Designing a minibinder against an Isoptericola glutathione S-transferase

The binder covers a surface of Isoptericola glutathione S-transferase where a short helix with aromatic and aliphatic side chains lies among loops rich in glycine and aspartate. All structures here are models, so every effect on binding is a prediction and none is a measurement.

Target sequence: MPTIWHLTDPDTWTQAQVRGVFSESTRGASIEQVGFLHGSYADQLALVTSFVYGDVTGPMVALGIDPVLLLARGLEVREEPGDPDDRTHFPHVHGGDLPLDVITKVIPVTVTDGVLGGWALSRGPGD

Starting binder: ALSEEEREEIRRLRREVLRLMHELFQLMLELARKSGGSPPRELYEAYWYAMFSFQKFIEEFEAAQ

A model of the two together, with the target as the first chain:
Amino acid sequence: MPTIWHLTDPDTWTQAQVRGVFSESTRGASIEQVGFLHGSYADQLALVTSFVYGDVTGPMVALGIDPVLLLARGLEVREEPGDPDDRTHFPHVHGGDLPLDVITKVIPVTVTDGVLGGWALSRGPGD
Amino acid sequence: ALSEEEREEIRRLRREVLRLMHELFQLMLELARKSGGSPPRELYEAYWYAMFSFQKFIEEFEAAQ
């Protein structure tokens, strides 16, 4: 099962480590507000960056989520549409906030006007 | 084909629209919270649909050039 990636800002990741759970669904909205966490596969992350963070420049963090650990913690991955045309499906994580131990990879990346940098060179085996 | 100057102008305007859409969405979340209810999933879904559709129309225009 492929790693599920989630792009977030460094402050959000720092606060999640202090709190002991990760609660962001996507930019500026919580899992509680949205009903699931927005994820992407490795080859979808650049597209998501351009669409969701198209106005952003700065350092960011790509979080790698292990779907086997998600299932062990009672969370569920659903393949759901992420665009208006229902053509592209993305992994959405349902079931609540993420315990931190399901986040097994933390990759620093850069975003420049919505363009993801440092991604292909930073991915580990199994992506 | 678009000139580089034309492409930069589209990128600049896209960034400004995205920034304003995000600011408006954040305000709408706060206003819904103050009225004693959490924003429903429907509010978020509407924002996501609008933002995604806006960016797709730009992408399709550029691809056609």
């Amino acid at each position: 099962m492929p790693t599920i990636w989630h792009l977030t800002d460094p402050d959000t990741w720092t606060q999640a480590q202090v709190r002991g759970v990760f609660s962001e669904s996507t930019r500026g909205a919580s899992i509680e507000q949205v009903g699931f966490l927005h994820g992407s596969y490795a080859d979808q992350l650049a597209l998501v960056t351009s669409f969701v963070y198209g106005d952003v420049t700065g350092p960011m963090v790509a979080l790698g989520i292990d779907p086997v650990l998600l299932l062990a913690r009672g969370l569920e991955v659903r393949e759901e549409p992420g665009d208006p045309d229902d053509r592209t499906h993305f992994p959405h994580v349902h079931g609540g906030d993420l315990p931190l131990d399901v986040i097994t990879k933390v990759i620093p990346v850069t975003v420049t006007d919505g363009v993801l940098g440092g991604w292909a060179l930073s991915r580990g085996p199994g992506d | 084909a678009l000139s580089e100057e034309e492409r930069e102008e589209i990128r600049r305007l896209r960034r400004e629209v995205l920034r304003l859409m995000h600011e408006l969405f954040q305000l709408m979340l706060e206003l819904a919270r103050k009225s004693g209810g959490s924003p429903p999933r429907e509010l978020y879904e509407a924002y996501w649909y609008a933002m995604f559709s806006f960016q797709k129309f730009i992408e399709e225009f550029e691809a056609a050039q």

The 65-residue binder meets this surface with two helices joined by a loop. Mutations always refer to the binder. Each step is made on, and compared with, the working design, the best one so far.

Step 1, Leu29→Ile + Gln55→Asp, sharply decreases predicted affinity. Leu29 in helix 1 only grazes the target, while Gln55 in helix 2 rests on target Phe51 and hydrogen-bonds to its backbone. The variant has no reliable pose, but a carboxylate is plausibly a poor neighbor for that ring.

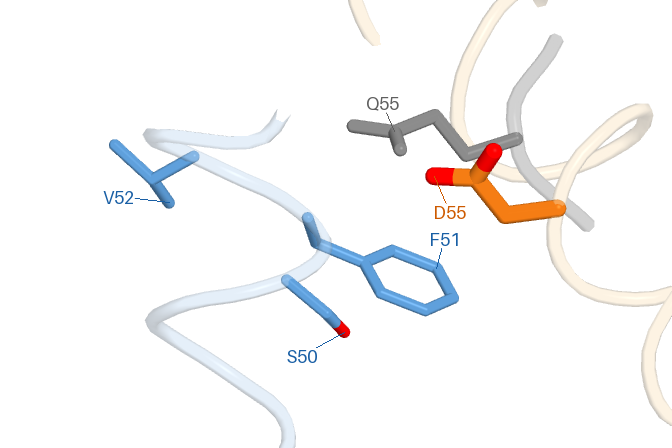
Gln55→Asp, overlaid on the earlier pose, near target Ser50, Phe51 and Val52, with the old side chain gray, the new one orange and target residues blue. In every panel, a dashed line is a polar contact in that particular model; the text follows the consensus of the predictions, so the two can differ.

In step 2, Arg41→Asn + Gln55→Met, the predicted effect is negative. Arg41 in helix 2 touches target Val34 and hydrogen-bonds to its backbone. Asparagine is shorter, and methionine lacks the amide of Gln55, so two hydrogen bonds may be at stake, though the model cannot place this variant with confidence.

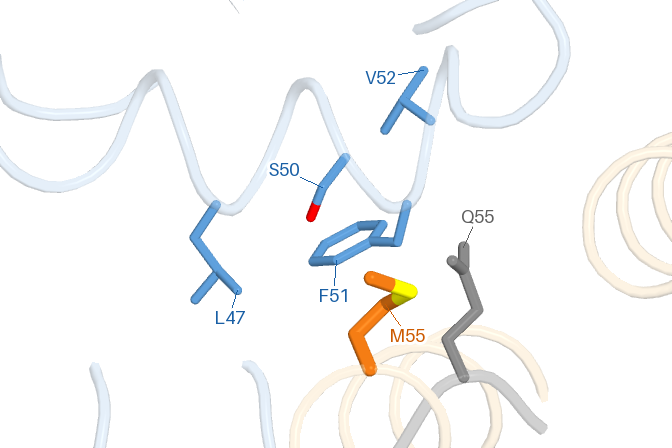
Gln55→Met near target Leu47, Ser50, Phe51 and Val52.

Step 3 makes Leu18→Glu + His22→Tyr, and predicted affinity decreases greatly. In helix 1, Leu18 lies against target Gly54 and Asp55, and His22 against target Arg27. No dependable pose emerges. Glutamate may be repelled by the aspartate, or tyrosine may be too bulky.

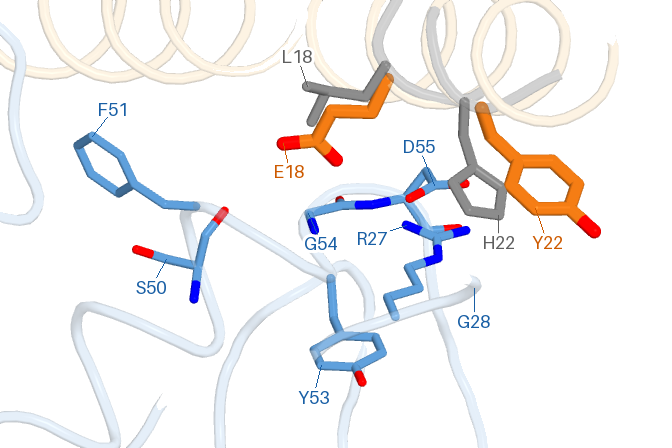
Leu18→Glu and His22→Tyr, overlaid on the earlier pose, near target Arg27, Gly54 and Asp55.

Step 4, Tyr44→Asn + Phe52→Arg, has a negative predicted effect. Both are in helix 2: Tyr44 touches target Thr26, Ala29 and Val34 and hydrogen-bonds to target His38, while Phe52 covers target Phe51, Gly82 and Asp83. Removing both rings probably costs packing, although the resulting pose is uncertain.

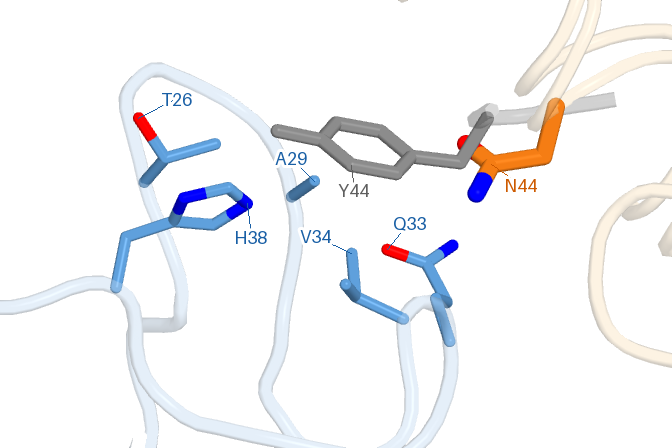
Tyr44→Asn, overlaid on the earlier pose, near target Thr26, Ala29, Val34 and His38.

With Leu18→Met + Phe52→Met in step 5, predicted affinity decreases. Both positions stay hydrophobic, yet no clear binding mode results. Flexible methionines may fit less snugly against target Gly54 and Phe51 than the residues they replace.

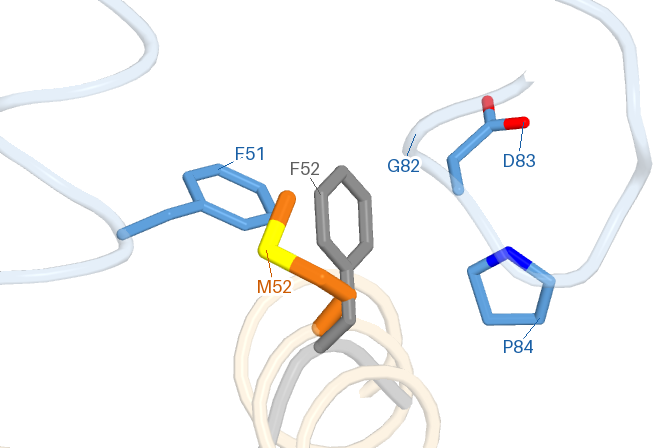
Phe52→Met, overlaid on the earlier pose, near target Phe51, Gly82, Asp83 and Pro84.

For step 6, Leu29→Met + Tyr44→Phe, the predicted effect is negative. Phenylalanine keeps the ring but lacks the hydroxyl that can bond to target His38. Without a trustworthy pose, that loss cannot be separated from the change at Leu29, near target Gly28 and Gln33.

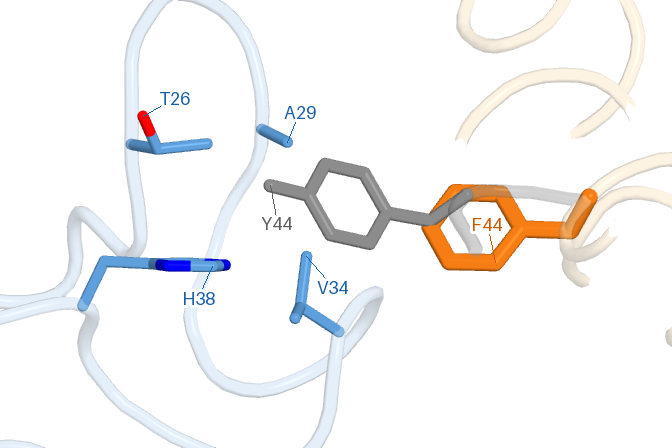
Tyr44→Phe, overlaid on the earlier pose, near target Thr26, Ala29, Val34 and His38.

Step 7, Arg15→Asn + Arg41→Gln, brings a large decrease in predicted affinity. Arg15 in helix 1 lies against target Asp55 and forms a salt bridge with target Asp113, which neutral asparagine cannot do. The pose is unresolved, and disturbing the hold of Arg41 on target Val34 may also contribute.

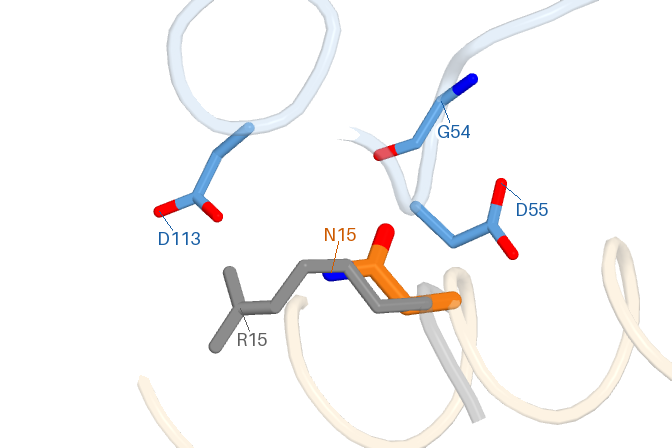
Arg15→Asn near target Gly54, Asp55 and Asp113.

In step 8, Gly37→Pro + Tyr47→Trp, predicted affinity increases greatly. Tyr47 in helix 2 has no persistent target contact, whereas the larger tryptophan reaches target Thr26. Loop position 37 stays off the interface, though proline may stiffen the turn, so either mutation could contribute. Binder Tyr44 trades its hydrogen bond to target His38 for one to Thr26, binder His22 gains one to the backbone of target Arg27, and binder Gln55 loses its own to target Phe51. Both mutations enter the working design.

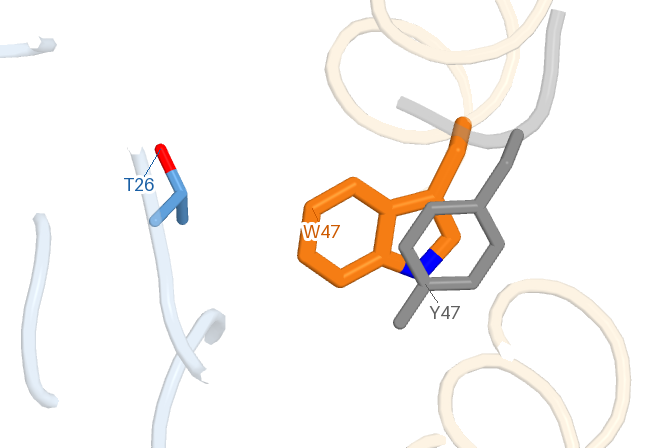
Tyr47→Trp near target Thr26.

Step 9 introduces Arg14→His + Met51→Trp, with a strongly negative predicted effect. Arg14 in helix 1 hydrogen-bonds to the backbone of target Ser50 and Asp113, and Met51 in helix 2 nestles against target Phe51 and Val52. The variant does not dock convincingly, perhaps because histidine is too short or tryptophan too large.

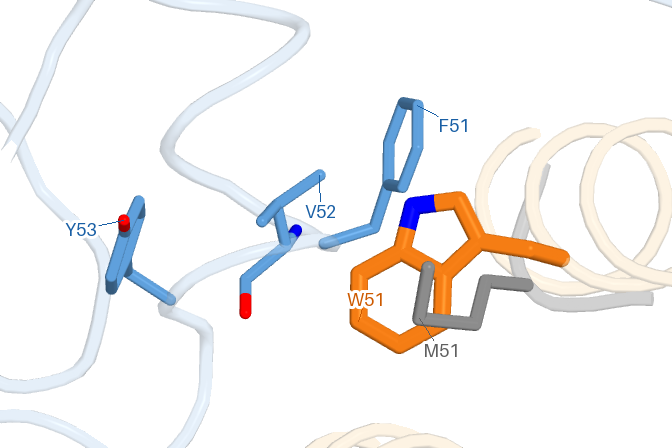
Met51→Trp, overlaid on the earlier pose, near target Phe51, Val52 and Tyr53.

Step 10, Trp48→Phe + Gln55→Asp, decreases predicted affinity steeply. Trp48 in helix 2 sits among target His38, Val48, Phe51, Val52 and Phe90 and hydrogen-bonds to the backbone of target Gly82. Phenylalanine is smaller and has no ring NH, while aspartate again puts a charge beside target Phe51. Either could explain the lack of a reliable pose.

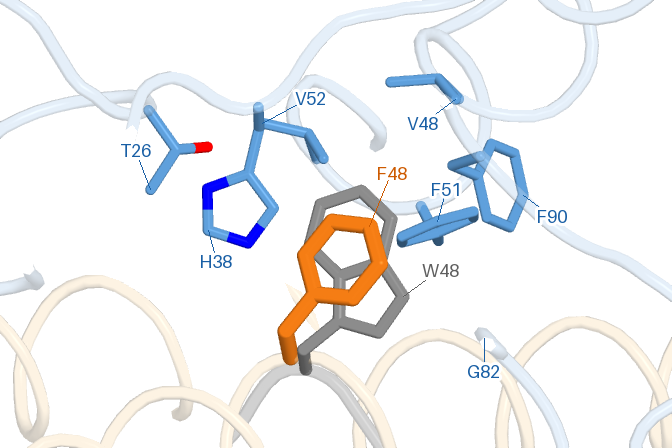
Trp48→Phe near target His38, Val48, Phe51, Val52, Gly82 and Phe90.

After Arg15→Lys + Leu29→Met in step 11, the predicted effect is strongly negative. Lysine preserves the charge facing target Asp113, and methionine keeps a nonpolar group where Leu29 now touches target Ala29. With the pose uncertain, the contacts do not explain so large a loss.

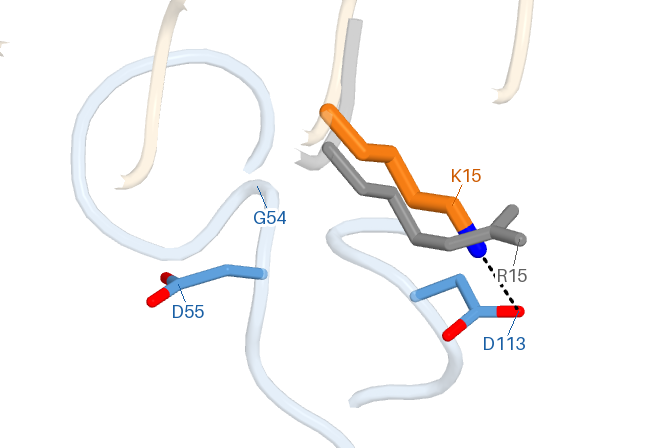
Arg15→Lys near target Gly54, Asp55 and Asp113.

Step 12 is Pro39→Ala + Tyr49→Gly, and predicted affinity decreases markedly. Loop position 39 has no lasting contact before or after. Tyr49 in helix 2 covers target Gly82, Asp83 and Pro84, a stretch that glycine hardly reaches, and binder Trp48 loses its hydrogen bond to target Gly82. Glycine may also loosen the helix.

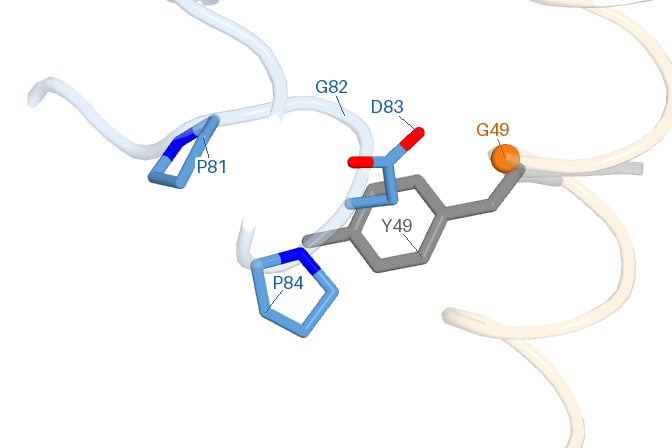
Tyr49→Gly near target Pro81, Gly82, Asp83 and Pro84.

The predicted effect of step 13, Arg41→Glu + Phe52→Met, is negative. Arg41 now forms a salt bridge with target Glu80; glutamate gives this up despite making a backbone hydrogen bond with target Val34. Methionine keeps the contact of Phe52 with target Phe51 but loses target Asp83, Thr88 and Phe90. Both losses plausibly matter.

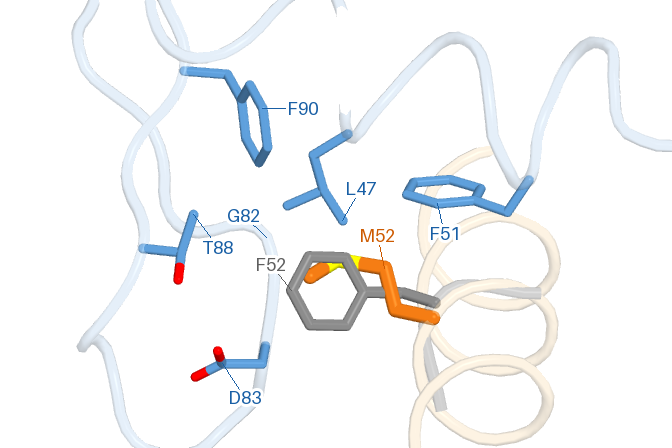
Phe52→Met near target Phe51, Gly82, Asp83, Thr88 and Phe90.

Step 14, Arg14→Ala + Arg15→Gln, gives a large decrease in predicted affinity. It removes the side chains behind the hydrogen bond to target Ser50 and the salt bridge to target Asp113. No credible pose remains, suggesting that this pair helps anchor helix 1.

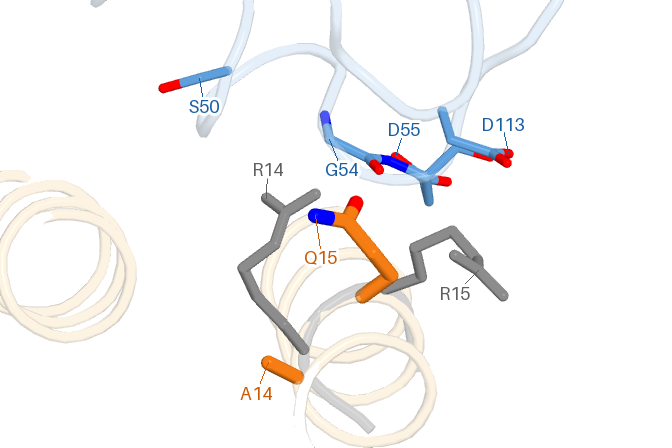
Arg14→Ala and Arg15→Gln, overlaid on the earlier pose, near target Ser50, Asp55 and Asp113.

With step 15, Pro40→Gly + Gln55→Val, predicted affinity increases. Valine touches target Phe51 as glutamine did, and a compact nonpolar group may suit the ring now that the hydrogen bond there is gone. Glycine in the loop only brushes target Gln33 and Val34, much like proline, but may let the backbone adjust. Their shares are unknown, and both are carried forward.

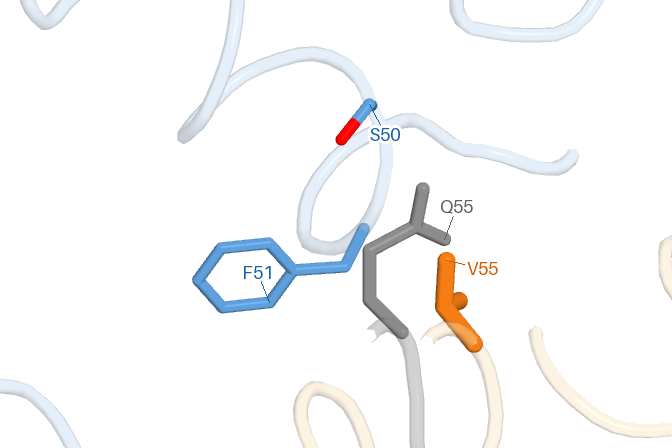
Gln55→Val near target Ser50 and Phe51.

Step 16, Gln26→Leu + Phe52→Arg, has a positive predicted effect. Leucine in helix 1 settles onto target Gly28 and Ala29, where glutamine hardly touched the loop. Arg52 exchanges packing against target Phe51 and Pro84 for salt bridges with target Asp83 and Asp86, and binder Gly40 gains a backbone hydrogen bond with target Gln33. The same arginine appeared in step 4, so that loss may reflect Tyr44→Asn or the earlier background. The working design takes both mutations.

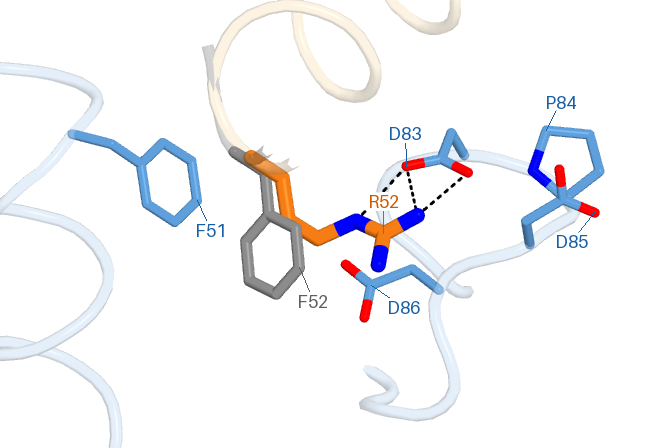
Phe52→Arg near target Phe51, Asp83, Pro84 and Asp86.

Step 17, Arg15→Lys + Arg19→Lys, leaves predicted affinity essentially unchanged. Lys15 keeps the salt bridge to target Asp113, and both helix 1 lysines touch target Asp55 as the arginines did. Positive charge appears sufficient here, which casts suspicion on Leu29→Met in step 11, though the background differs. The arginines stay.

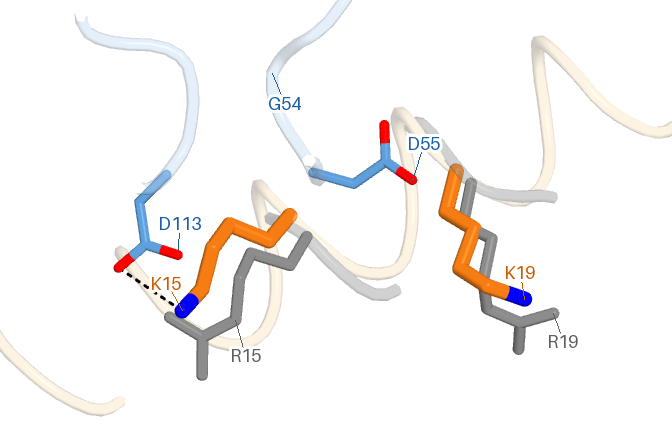
Arg15→Lys and Arg19→Lys near target Gly54, Asp55 and Asp113.

In step 18, Arg33→Ala + Trp48→Phe, predicted affinity decreases. Binder position 33 in helix 1 makes no steady contact either way. Phenylalanine retains most of the tryptophan's packing but loses target Asp83 and the hydrogen bond Trp48 now makes to target Asp86. This points to the indole, although an indirect effect of alanine remains possible.

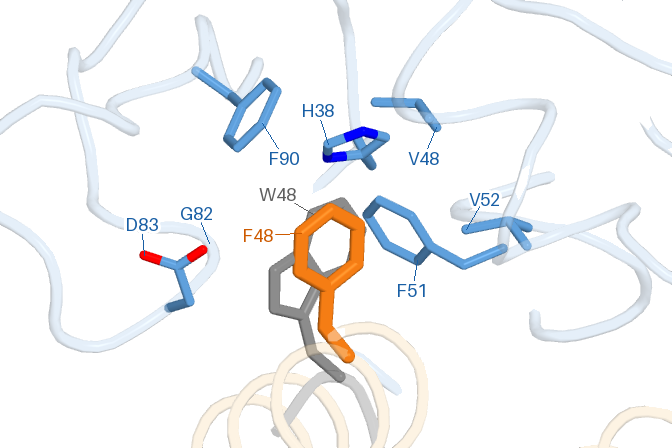
Trp48→Phe near target His38, Val48, Phe51, Val52, Asp83 and Phe90.

The best design is the one from step 16, carrying Gln26→Leu + Gly37→Pro + Pro40→Gly + Tyr47→Trp + Phe52→Arg + Gln55→Val. Its predicted affinity is far above that of the start, and its interface is modeled with confidence.

Final binder: ALSEEEREEIRRLRREVLRLMHELFLLMLELARKSGPSPGRELYEAWWYAMRSFVKFIEEFEAAQ

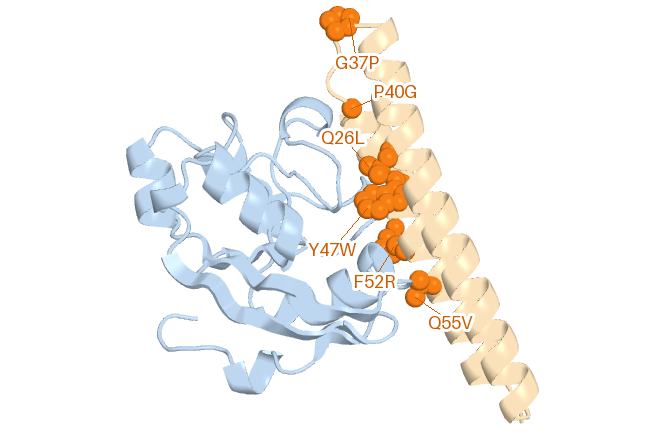
The whole final complex, with the target pale blue, the binder pale orange and side chains that differ from the start as orange spheres.

The predictions favor a nonpolar center flanked by positive charges, with the caveat that mutations were only tested in pairs. Binder Trp48 fills the site around target Phe51, Val52 and Phe90 while donating a hydrogen bond, and binder Met51 and Val55 add modestly sized hydrophobic groups against target Phe51. Binder Tyr44, Trp47, Leu26 and Leu29 cover the target loop around Thr26 and Ala29, and binder Tyr49 lies against target Asp83. For the target's acids, the models favor arginine or lysine at binder position 15 facing Asp113, Arg41 facing Glu80, and Arg52 facing Asp83 and Asp86, with binder Arg14 bonding to the target backbone at Ser50. They argue against acidic residues at binder positions 18, 41 and 55, loss of charge at 14 and 15, smaller side chains at 44, 48 and 49, tryptophan at 51, and methionine at 29 or 52.